# Ranked variants of an antibody Fv against glycine cleavage system H protein

The starting design is an antibody Fv modelled against a largely acidic face of the glycine cleavage system H protein from Carboxydothermus hydrogenoformans. All structures and binding outcomes here are computational predictions, not measurements.

Target sequence: MSVVPKDLKYSREHEWIKVDGNIGIIGITDFAQKSLGDIVFIELPGVGDEISAGDSFGVVESVKAASDLYAPVSGKVVEVNEEVIESPQLVNEDPYGKGWMIKVEISNEAELDELLSPEDYEKLLEEEGE

Starting design: VH: QVQLVQSGAEVKKPGASVKVSCKASGYTSTTELIHWVRQAPGQGLEWMGRIFLKSGNTKYAPRLQDRVTMTRDTSTSTVYMELSSLRSEDTAVYYCARDVTDNGQKMAYWGQGTTVTVSS VL: DVVMTQSPLSLPVTLGQPASISCKSSQSLLDVIRKNRLNWFQQRPGQSPRRLIYEASNRASGVPDRFSGSGSGTDFTLKISRVEAEDVGVYYCMQELQVFRTFGQGTRLEIK

Folding the sequences together gives this model.
């Protein structure tokens, strides 16, 4: 049973975004971290880097698998969570809190309308999990 | 516009080391993952390992782990693969390769290859 | 480790005819977002490899539509609907589900 907070938007690639003004906080969902298992390595962009919606912005590796991280929106990276780079298990322990990954200055707010609501994301999980 | 340019051909004796360089240019992505793949004459492709340019983090194929070292220089956007204790079976073309996601599509870029010949 | 097995290893084909190459993995390549982490590469004589197909069925940019990929889980197929002279070369599947990537043995396609 995966936790799906109601104050976020979601991608089909299992990233979440929390919007605060023109800033988006991005991480991976509880479903994604459970599916990956114990995360041992995370590669993230640097402050000042540009990301584009749908493109890879980083990589996570668990003991068994590697997975790309896909940008839910376009923007410029303004903050990177150095704590998850040093302690990747924070993503497993608190995917929506301490497990956040990057903050971006959103460059195209229309892209948010293409993301899934919590309810639509829950439907996605039911369809793909089943 | 992404290019991977590798260093030139090398001839080495058994027991020596070789260090091949791969310079990446035309950045379009926020992270750089570079793979090394080799191909002995008339043989298939063998994955050797990967390195992230930004962090320098590496993973090596288990068969090569004790002889391969990958490093990078972020100021020149260059990665290096060093193979030590060379044997005749290490004679191969060595490729660097990079995956990029652009506009939702995966694109792959390969260097031109570096021929390493190990002969007595 | 994931073993990738291709068949056939040698594939002579008449120009204009279809070709089909099989790739089987020792374990499922379906990842957490239900994408098959299977790639197809082409290596023309004397050239570096190039990606043809990613995620089992998606053509990479610039790849002609006569190339198609299919399959899921452990069984994958690369098809060329009408073989052209420029298609001569060796075709490799590669899994990228695990950190340690592995290639199939290769399938040599030749015009007979």
């Amino acid at each position: 049973m995966s936790v799906v907070p109601k104050d976020l938007k979601y991608s089909r690639e299992h990233e979440w975004i929390k919007v605060d003004g023109n800033i988006g906080i991005i991480g991976i969902t509880d479903f994604a971290q459970k599916s990956l298992g114990d995360i041992v390595f995370i590669e993230l962009p640097g402050v000042g880097d540009e990301i584009s919606a749908g493109d890879s912005f980083g990589v996570v590796e668990s003991v068994k698998a590697a997975s790309d991280l896909y940008a839910p929106v376009s923007g410029k990276v303004v903050e990177v969570n150095e704590e998850v780079i040093e302690s990747p298990q924070l993503v497993n322990e608190d995917p929506y809190g301490k497990g956040w990954m990057i903050k971006v200055e959103i460059s195209n707010e229309a892209e948010l309308d293409e993301l899934l609501s919590p309810e639509d994301y829950e439907k996605l999980l039911e369809e793909e999990g089943e | 516009q992404v290019q991977l340019v590798q260093s030139g051909a090398e001839v080495k004796k058994p027991g020596a080391s070789v260090k091949v360089s791969c310079k990446a240019s035309g950045y379009t992505s926020t992270t750089e993952l570079i793979h090394w793949v080799r191909q002995a004459p008339g043989q298939g492709l063998e994955w050797m390992g990967r390195i992230f340019l930004k962090s320098g983090n590496t993973k090596y194929a288990p068969r090569l782990q004790d002889r391969v070292t990958m490093t990078r220089d972020t100021s020149t956007s260059t990665v290096y693969m060093e193979l030590s204790s060379l044997r005749s079976e290490d004679t191969a073309v060595y490729y660097c390769a990079r995956d990029v996601t652009d506009n939702g599509q995966k694109m792959a870029y390969w260097g031109q290859g570096t021929t390493v010949t190990v002969s007595s | 480790d994931v073993v990738m097995t291709q068949s056939p290893l040698s594939l002579p084909v008449t120009l204009g005819q279809p070709a089909s190459i099989s790739c089987k993995s020792s374990q499922s390549l379906l990842d957490v977002i239900r994408k098959n982490r299977l790639n197809w590469f082409q290596q023309r004589p004397g050239q570096s490899p190039r990606r043809l197909i990613y995620e089992a069925s998606n053509r990479a940019s610039g790849v002609p539509d006569r190339f198609s990929g299919s399959g899921s889980g452990t069984d994958f197929t690369l098809k060329i609907s009408r073989v052209e002279a420029e298609d001569v070369g060796v075709y490799y599947c590669m899994q990228e589900l695990q950190v340690f990537r592995t290639f199939g043995q290769g399938t040599r396609l030749e015009i007979k």

The prefixes H: and L: mark heavy- and light-chain residues, and unprefixed residues belong to the target. Numbering is sequential along each chain rather than by an antibody scheme.

In CDR-H2, H:Phe52 rests on Phe41, Glu43 and Val59, H:Ser55 hydrogen-bonds to Glu43, and H:Arg50 forms a salt bridge with Glu61. CDR-H3 runs along Asp55 and Ser56, while H:Lys106 and L:Arg37 pair with Asp68. CDR-L1 covers the region around Glu13, Leu36 and Tyr70, and CDR-L3 meets the backbone of Ala66. Each step is compared with the incumbent, the best design up to that point.

(1) With H:Thr30→Pro and L:Ile33→Arg, predicted affinity rises, and both changes are carried forward. In CDR-L1, isoleucine simply lies against Glu13, His14 and Tyr70. Arginine stays against Glu13 and Tyr70, forms a salt bridge with Glu15, and hydrogen-bonds to Ser67 and the backbones of Glu13 and Asp68. In CDR-H1, position 30 shifts from Asp49 and Glu50 to Pro45, and H:Thr31 reaches Leu44. A cation in an acidic site is a plausible source of the gain, but this step does not separate the changes.

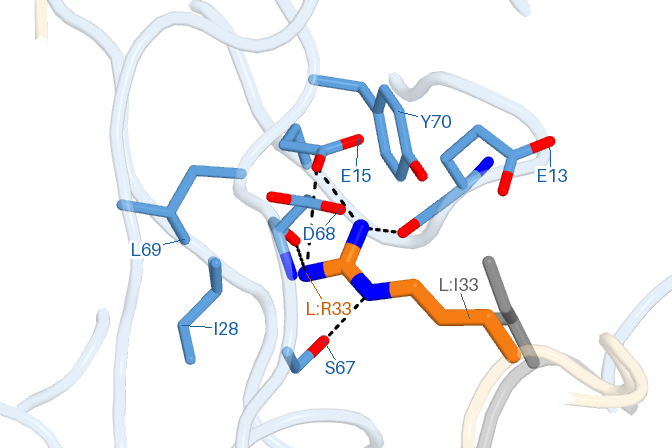
L:Ile33→Arg near Glu13, Glu15, Ser67, Asp68 and Tyr70, with the old side chain gray, the new one orange and target residues blue. Only one of the repeated predictions is pictured each time, with dashes for its possible hydrogen bonds; some don't hold up in repeat predictions, and the text doesn't count them.

(2) The variant carrying H:Pro30→Ala and L:Leu97→Ile ranks lower. Alanine only grazes Pro45 and Asp49, and neighbouring H:Thr31 leaves Glu43 and Leu44. In CDR-L3, isoleucine preserves the main-chain hydrogen bond with Ala66. Looser CDR-H1 packing may explain the decline, although the light-chain change could contribute.

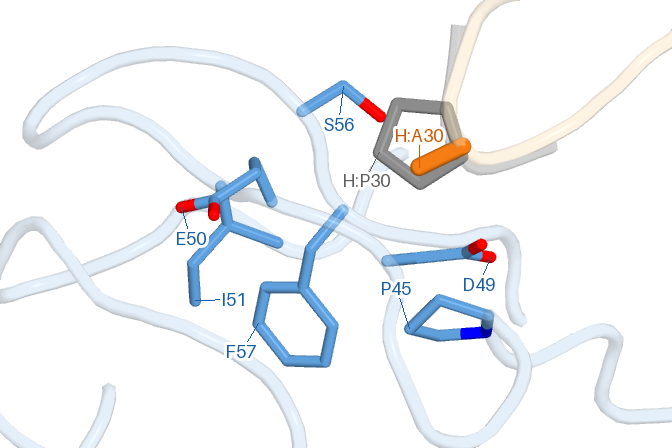
H:Pro30→Ala beside Pro45, Asp49 and Glu50.

(3) L:Arg34→Asn leaves predicted affinity about the same, and the incumbent stands. The shorter CDR-L1 side chain gives up most of its contact with Glu128, suggesting that neither this contact nor the positive charge contributes much.

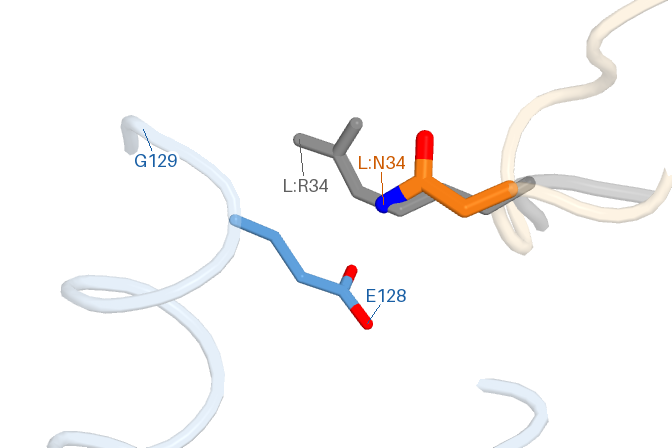
L:Arg34→Asn beside Glu128 and Gly129.

(4) Combining H:Asn57→Ile with L:Arg33→Met makes predicted affinity fall sharply. The complex cannot be modelled reliably, so the new contacts are unknown. Methionine lacks the charge and hydrogen-bond donors that arginine uses around Glu15, a likely cost, but replacing the CDR-H2 asparagine on Phe41 may also matter.

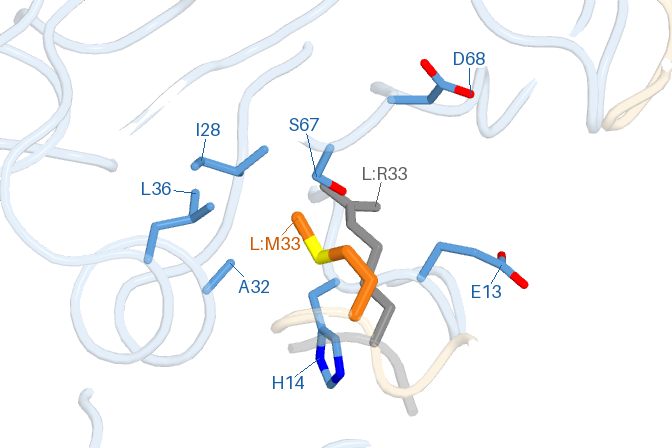
L:Arg33→Met with Glu13, His14, Ser67 and Asp68.

(5) H:Lys54→Met ranks far lower. This CDR-H2 lysine hydrogen-bonds to the backbone of Leu44 and Pro45, whereas methionine merely brushes Glu43. The bond from the H:Ser55 backbone to Glu43 also disappears. Methionine has a similar reach, so the terminal amine appears to be what anchors the loop.

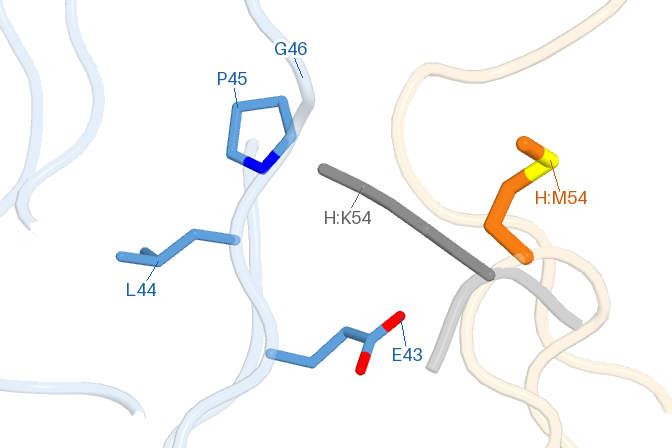
H:Lys54→Met beside Glu43, Leu44 and Pro45.

(6) When H:Asn57→Tyr, L:Val32→Leu and L:Arg34→Gly are made together, predicted affinity falls steeply. Tyrosine remains on Phe41, leucine keeps Leu36 while trading Ser35 for His14, and glycine leaves Glu128. Elsewhere, H:Thr31 loses Glu43 and Leu44, and the L:Arg37 salt bridge to Asp68 breaks. Glycine may make CDR-L1 too flexible, but the loss cannot be assigned to any one change.

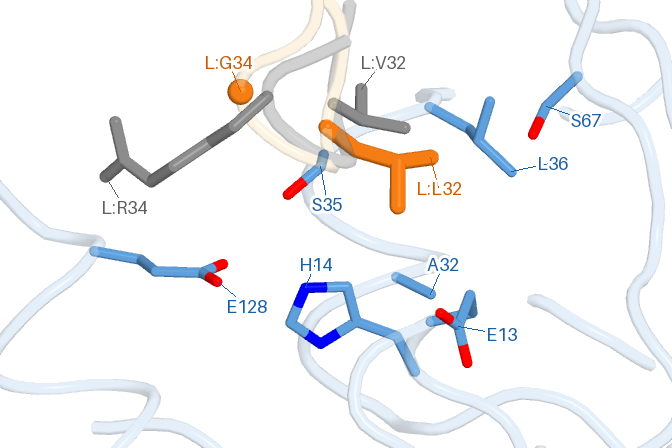
L:Val32→Leu and L:Arg34→Gly with His14, Ser35, Leu36 and Glu128.

(7) Predicted affinity falls with H:Arg50→Tyr. The CDR-H2 salt bridge to Glu61 becomes a hydrogen bond, and H:Ser55 loses its backbone bond to Glu43. In exchange, H:Lys59 pairs with Glu61, H:Asn57 bonds to Glu43 and L:Leu97 touches Ala65. These additions apparently do not make up for the arrangement that arginine supports.

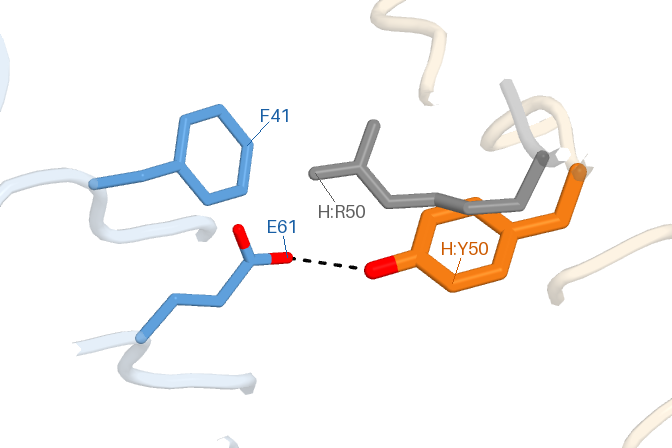
H:Arg50→Tyr beside Phe41 and Glu61.

(8) H:Ser55→Tyr ranks far below the incumbent. Serine engages Glu43 through both its backbone and its hydroxyl, while the tyrosine variant has no dependable placement on the target. The ring is probably too bulky for this part of CDR-H2 and carries its hydroxyl too far out to stand in for serine's.

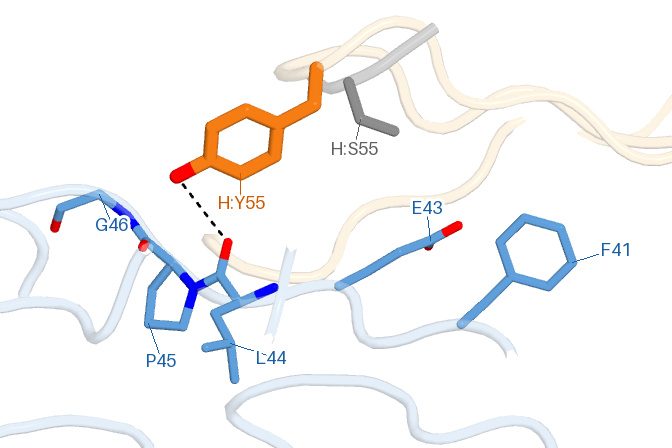
H:Ser55→Tyr with Phe41, Glu43, Leu44 and Pro45.

(9) After L:Arg34→His, the ranking is essentially unchanged, and arginine is retained. Histidine adds hydrogen bonds to the side chain and backbone of Glu128, and L:Gln98 meets Lys64. As in step 3, Glu128 seems to matter little, perhaps because it lies near the target's C-terminus.

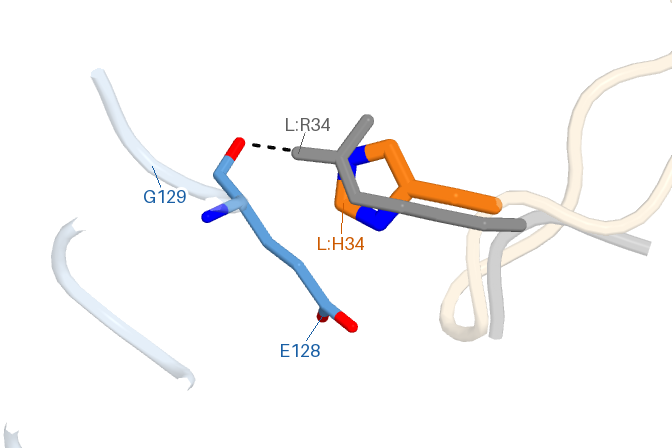
L:Arg34→His beside Glu128 and Gly129.

(10) H:Ser55→Phe, L:Arg33→Gln and L:Val99→Ile together bring a large fall in predicted affinity. No trustworthy binding geometry emerges. Phenylalanine removes the hydroxyl that bonds to Glu43 and adds bulk, echoing step 8, while glutamine cannot form a salt bridge with Glu15. Either could be responsible, and the effect of the CDR-L3 change near Glu61 and Lys64 is unresolved.

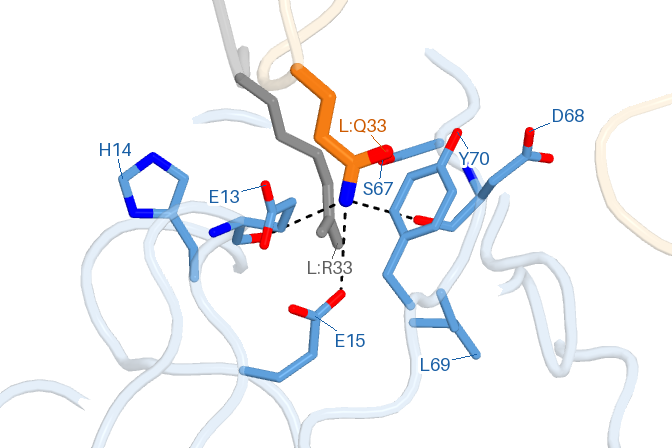
L:Arg33→Gln with Glu13, Glu15, Ser67, Asp68 and Tyr70.

(11) L:Val32→Phe ranks higher and becomes part of the incumbent. Valine touches only Ser35 and Leu36, whereas the ring extends from CDR-L1 to His14, Phe31 and Ala32 as well. Fuller coverage of this partly hydrophobic, mostly helical patch probably accounts for the gain, which comes despite the loss of the L:Arg37 salt bridge. L:Gln98 also picks up Lys64.

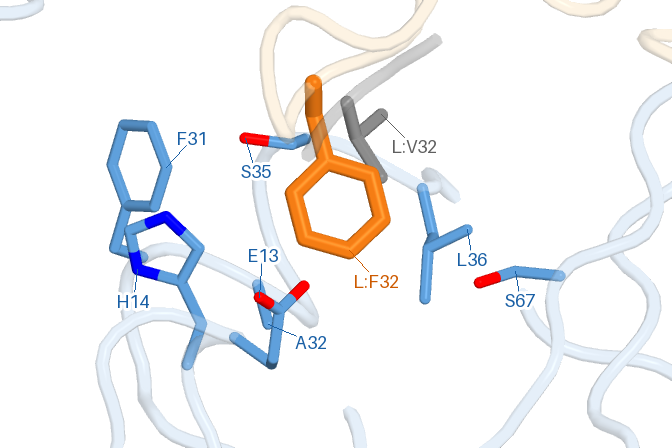
L:Val32→Phe among His14, Phe31, Ala32, Ser35 and Leu36.

(12) Predicted affinity holds about level with L:Val99→Tyr, which is not adopted. Tyrosine stays on Glu61 but gives up valine's contact with Ala66 and its main-chain bond with Lys64. A new hydrogen bond from L:Gln98 to the Lys64 backbone and a salt bridge from H:Lys59 to Glu61 may compensate.

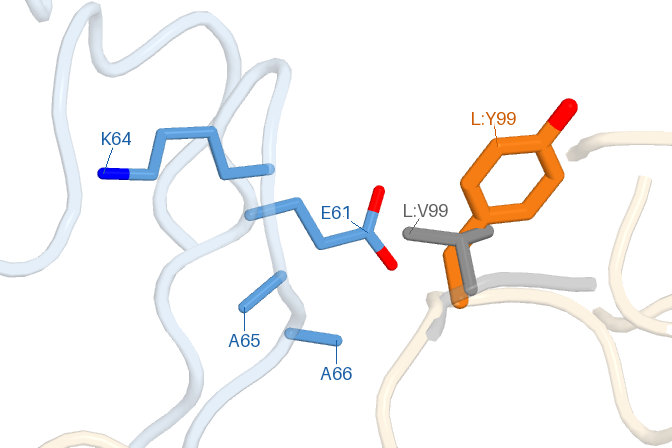
L:Val99→Tyr beside Glu61, Lys64, Ala65 and Ala66.

(13) With H:Ser29→Gly, H:Thr31→Val and H:Asp102→Lys, predicted affinity rises, and all three changes are kept. In CDR-H1, position 29 makes no lasting target contact before or after, while position 31 moves from Glu43 to Phe57 and Gly58, a suitable setting for nonpolar valine. In CDR-H3, aspartate sits close to the like-charged Asp55, whereas lysine rests against it, though without a salt bridge. L:Arg37 regains Asp68, and L:Gln98 leaves Lys64. Reduced repulsion and better packing are both plausible causes, but neither is isolated.

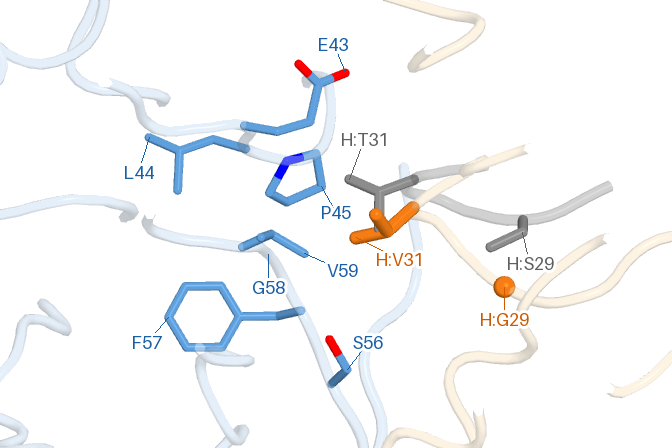
H:Thr31→Val and H:Ser29→Gly with Glu43, Pro45, Phe57 and Gly58.

(14) H:Asn57→His ranks about even with the incumbent, so asparagine stays. Both side chains lie against Phe41, and the imidazole ring appears to be tolerated without adding a useful interaction.

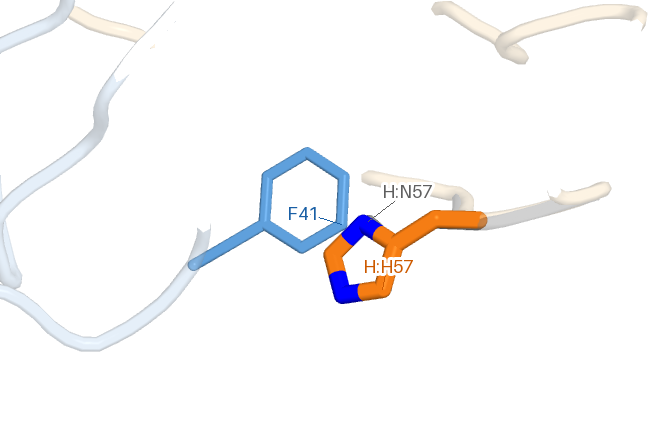
H:Asn57→His beside Phe41.

(15) Pairing H:Asn57→Phe with L:Arg33→Trp gives a variant that ranks far lower. Phenylalanine keeps the Phe41 contact. Tryptophan lies against Glu13, Leu36 and Ser67 and still bonds to the Glu13 backbone, but it loses the Glu15 salt bridge and the hydrogen bonds to Ser67 and Asp68. The backbone bonds of H:Ser55 and L:Leu97 also go, as does the contact of H:Lys102 with Asp55. Losing arginine's polar network is a likely cause, although the changes are not separated.

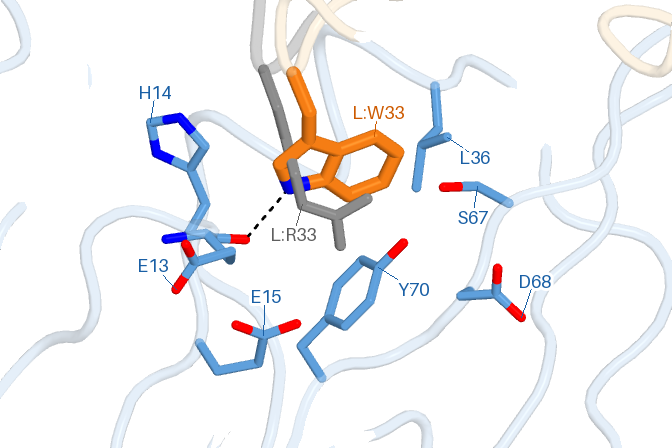
L:Arg33→Trp among Glu13, Glu15, Leu36, Ser67 and Asp68.

The best design overall is that of step 13, which ranks far higher than the start and has a confidently predicted interface. It carries H:Ser29→Gly, H:Thr30→Pro, H:Thr31→Val, H:Asp102→Lys, L:Val32→Phe and L:Ile33→Arg.

Final design: VH: QVQLVQSGAEVKKPGASVKVSCKASGYTGPVELIHWVRQAPGQGLEWMGRIFLKSGNTKYAPRLQDRVTMTRDTSTSTVYMELSSLRSEDTAVYYCARDVTKNGQKMAYWGQGTTVTVSS VL: DVVMTQSPLSLPVTLGQPASISCKSSQSLLDFRRKNRLNWFQQRPGQSPRRLIYEASNRASGVPDRFSGSGSGTDFTLKISRVEAEDVGVYYCMQELQVFRTFGQGTRLEIK

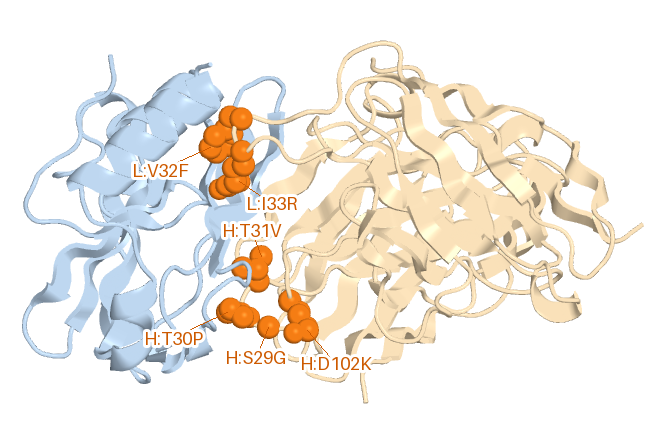
The final complex, with the target pale blue, the binder pale orange and side chains that differ from the start as orange spheres.

The predictions favor a binder that meets this acidic surface with cations and well-placed hydrogen-bond donors, supported by close packing. Single changes give the clearest evidence: lysine at H:54 for the Leu44 and Pro45 backbone, a small serine at H:55 for Glu43, arginine at H:50 for Glu61, and phenylalanine at L:32 for the patch around Leu36. Combined changes point, less directly, to arginine at L:33 for the Glu15 site, proline and valine at H:30 and H:31, and lysine rather than aspartate at H:102. Predicted binding changes little with asparagine or histidine at L:34, tyrosine at L:99 or histidine at H:57. The predictions argue against an aromatic residue at H:55 and against neutral replacements at H:50, H:54 and probably L:33.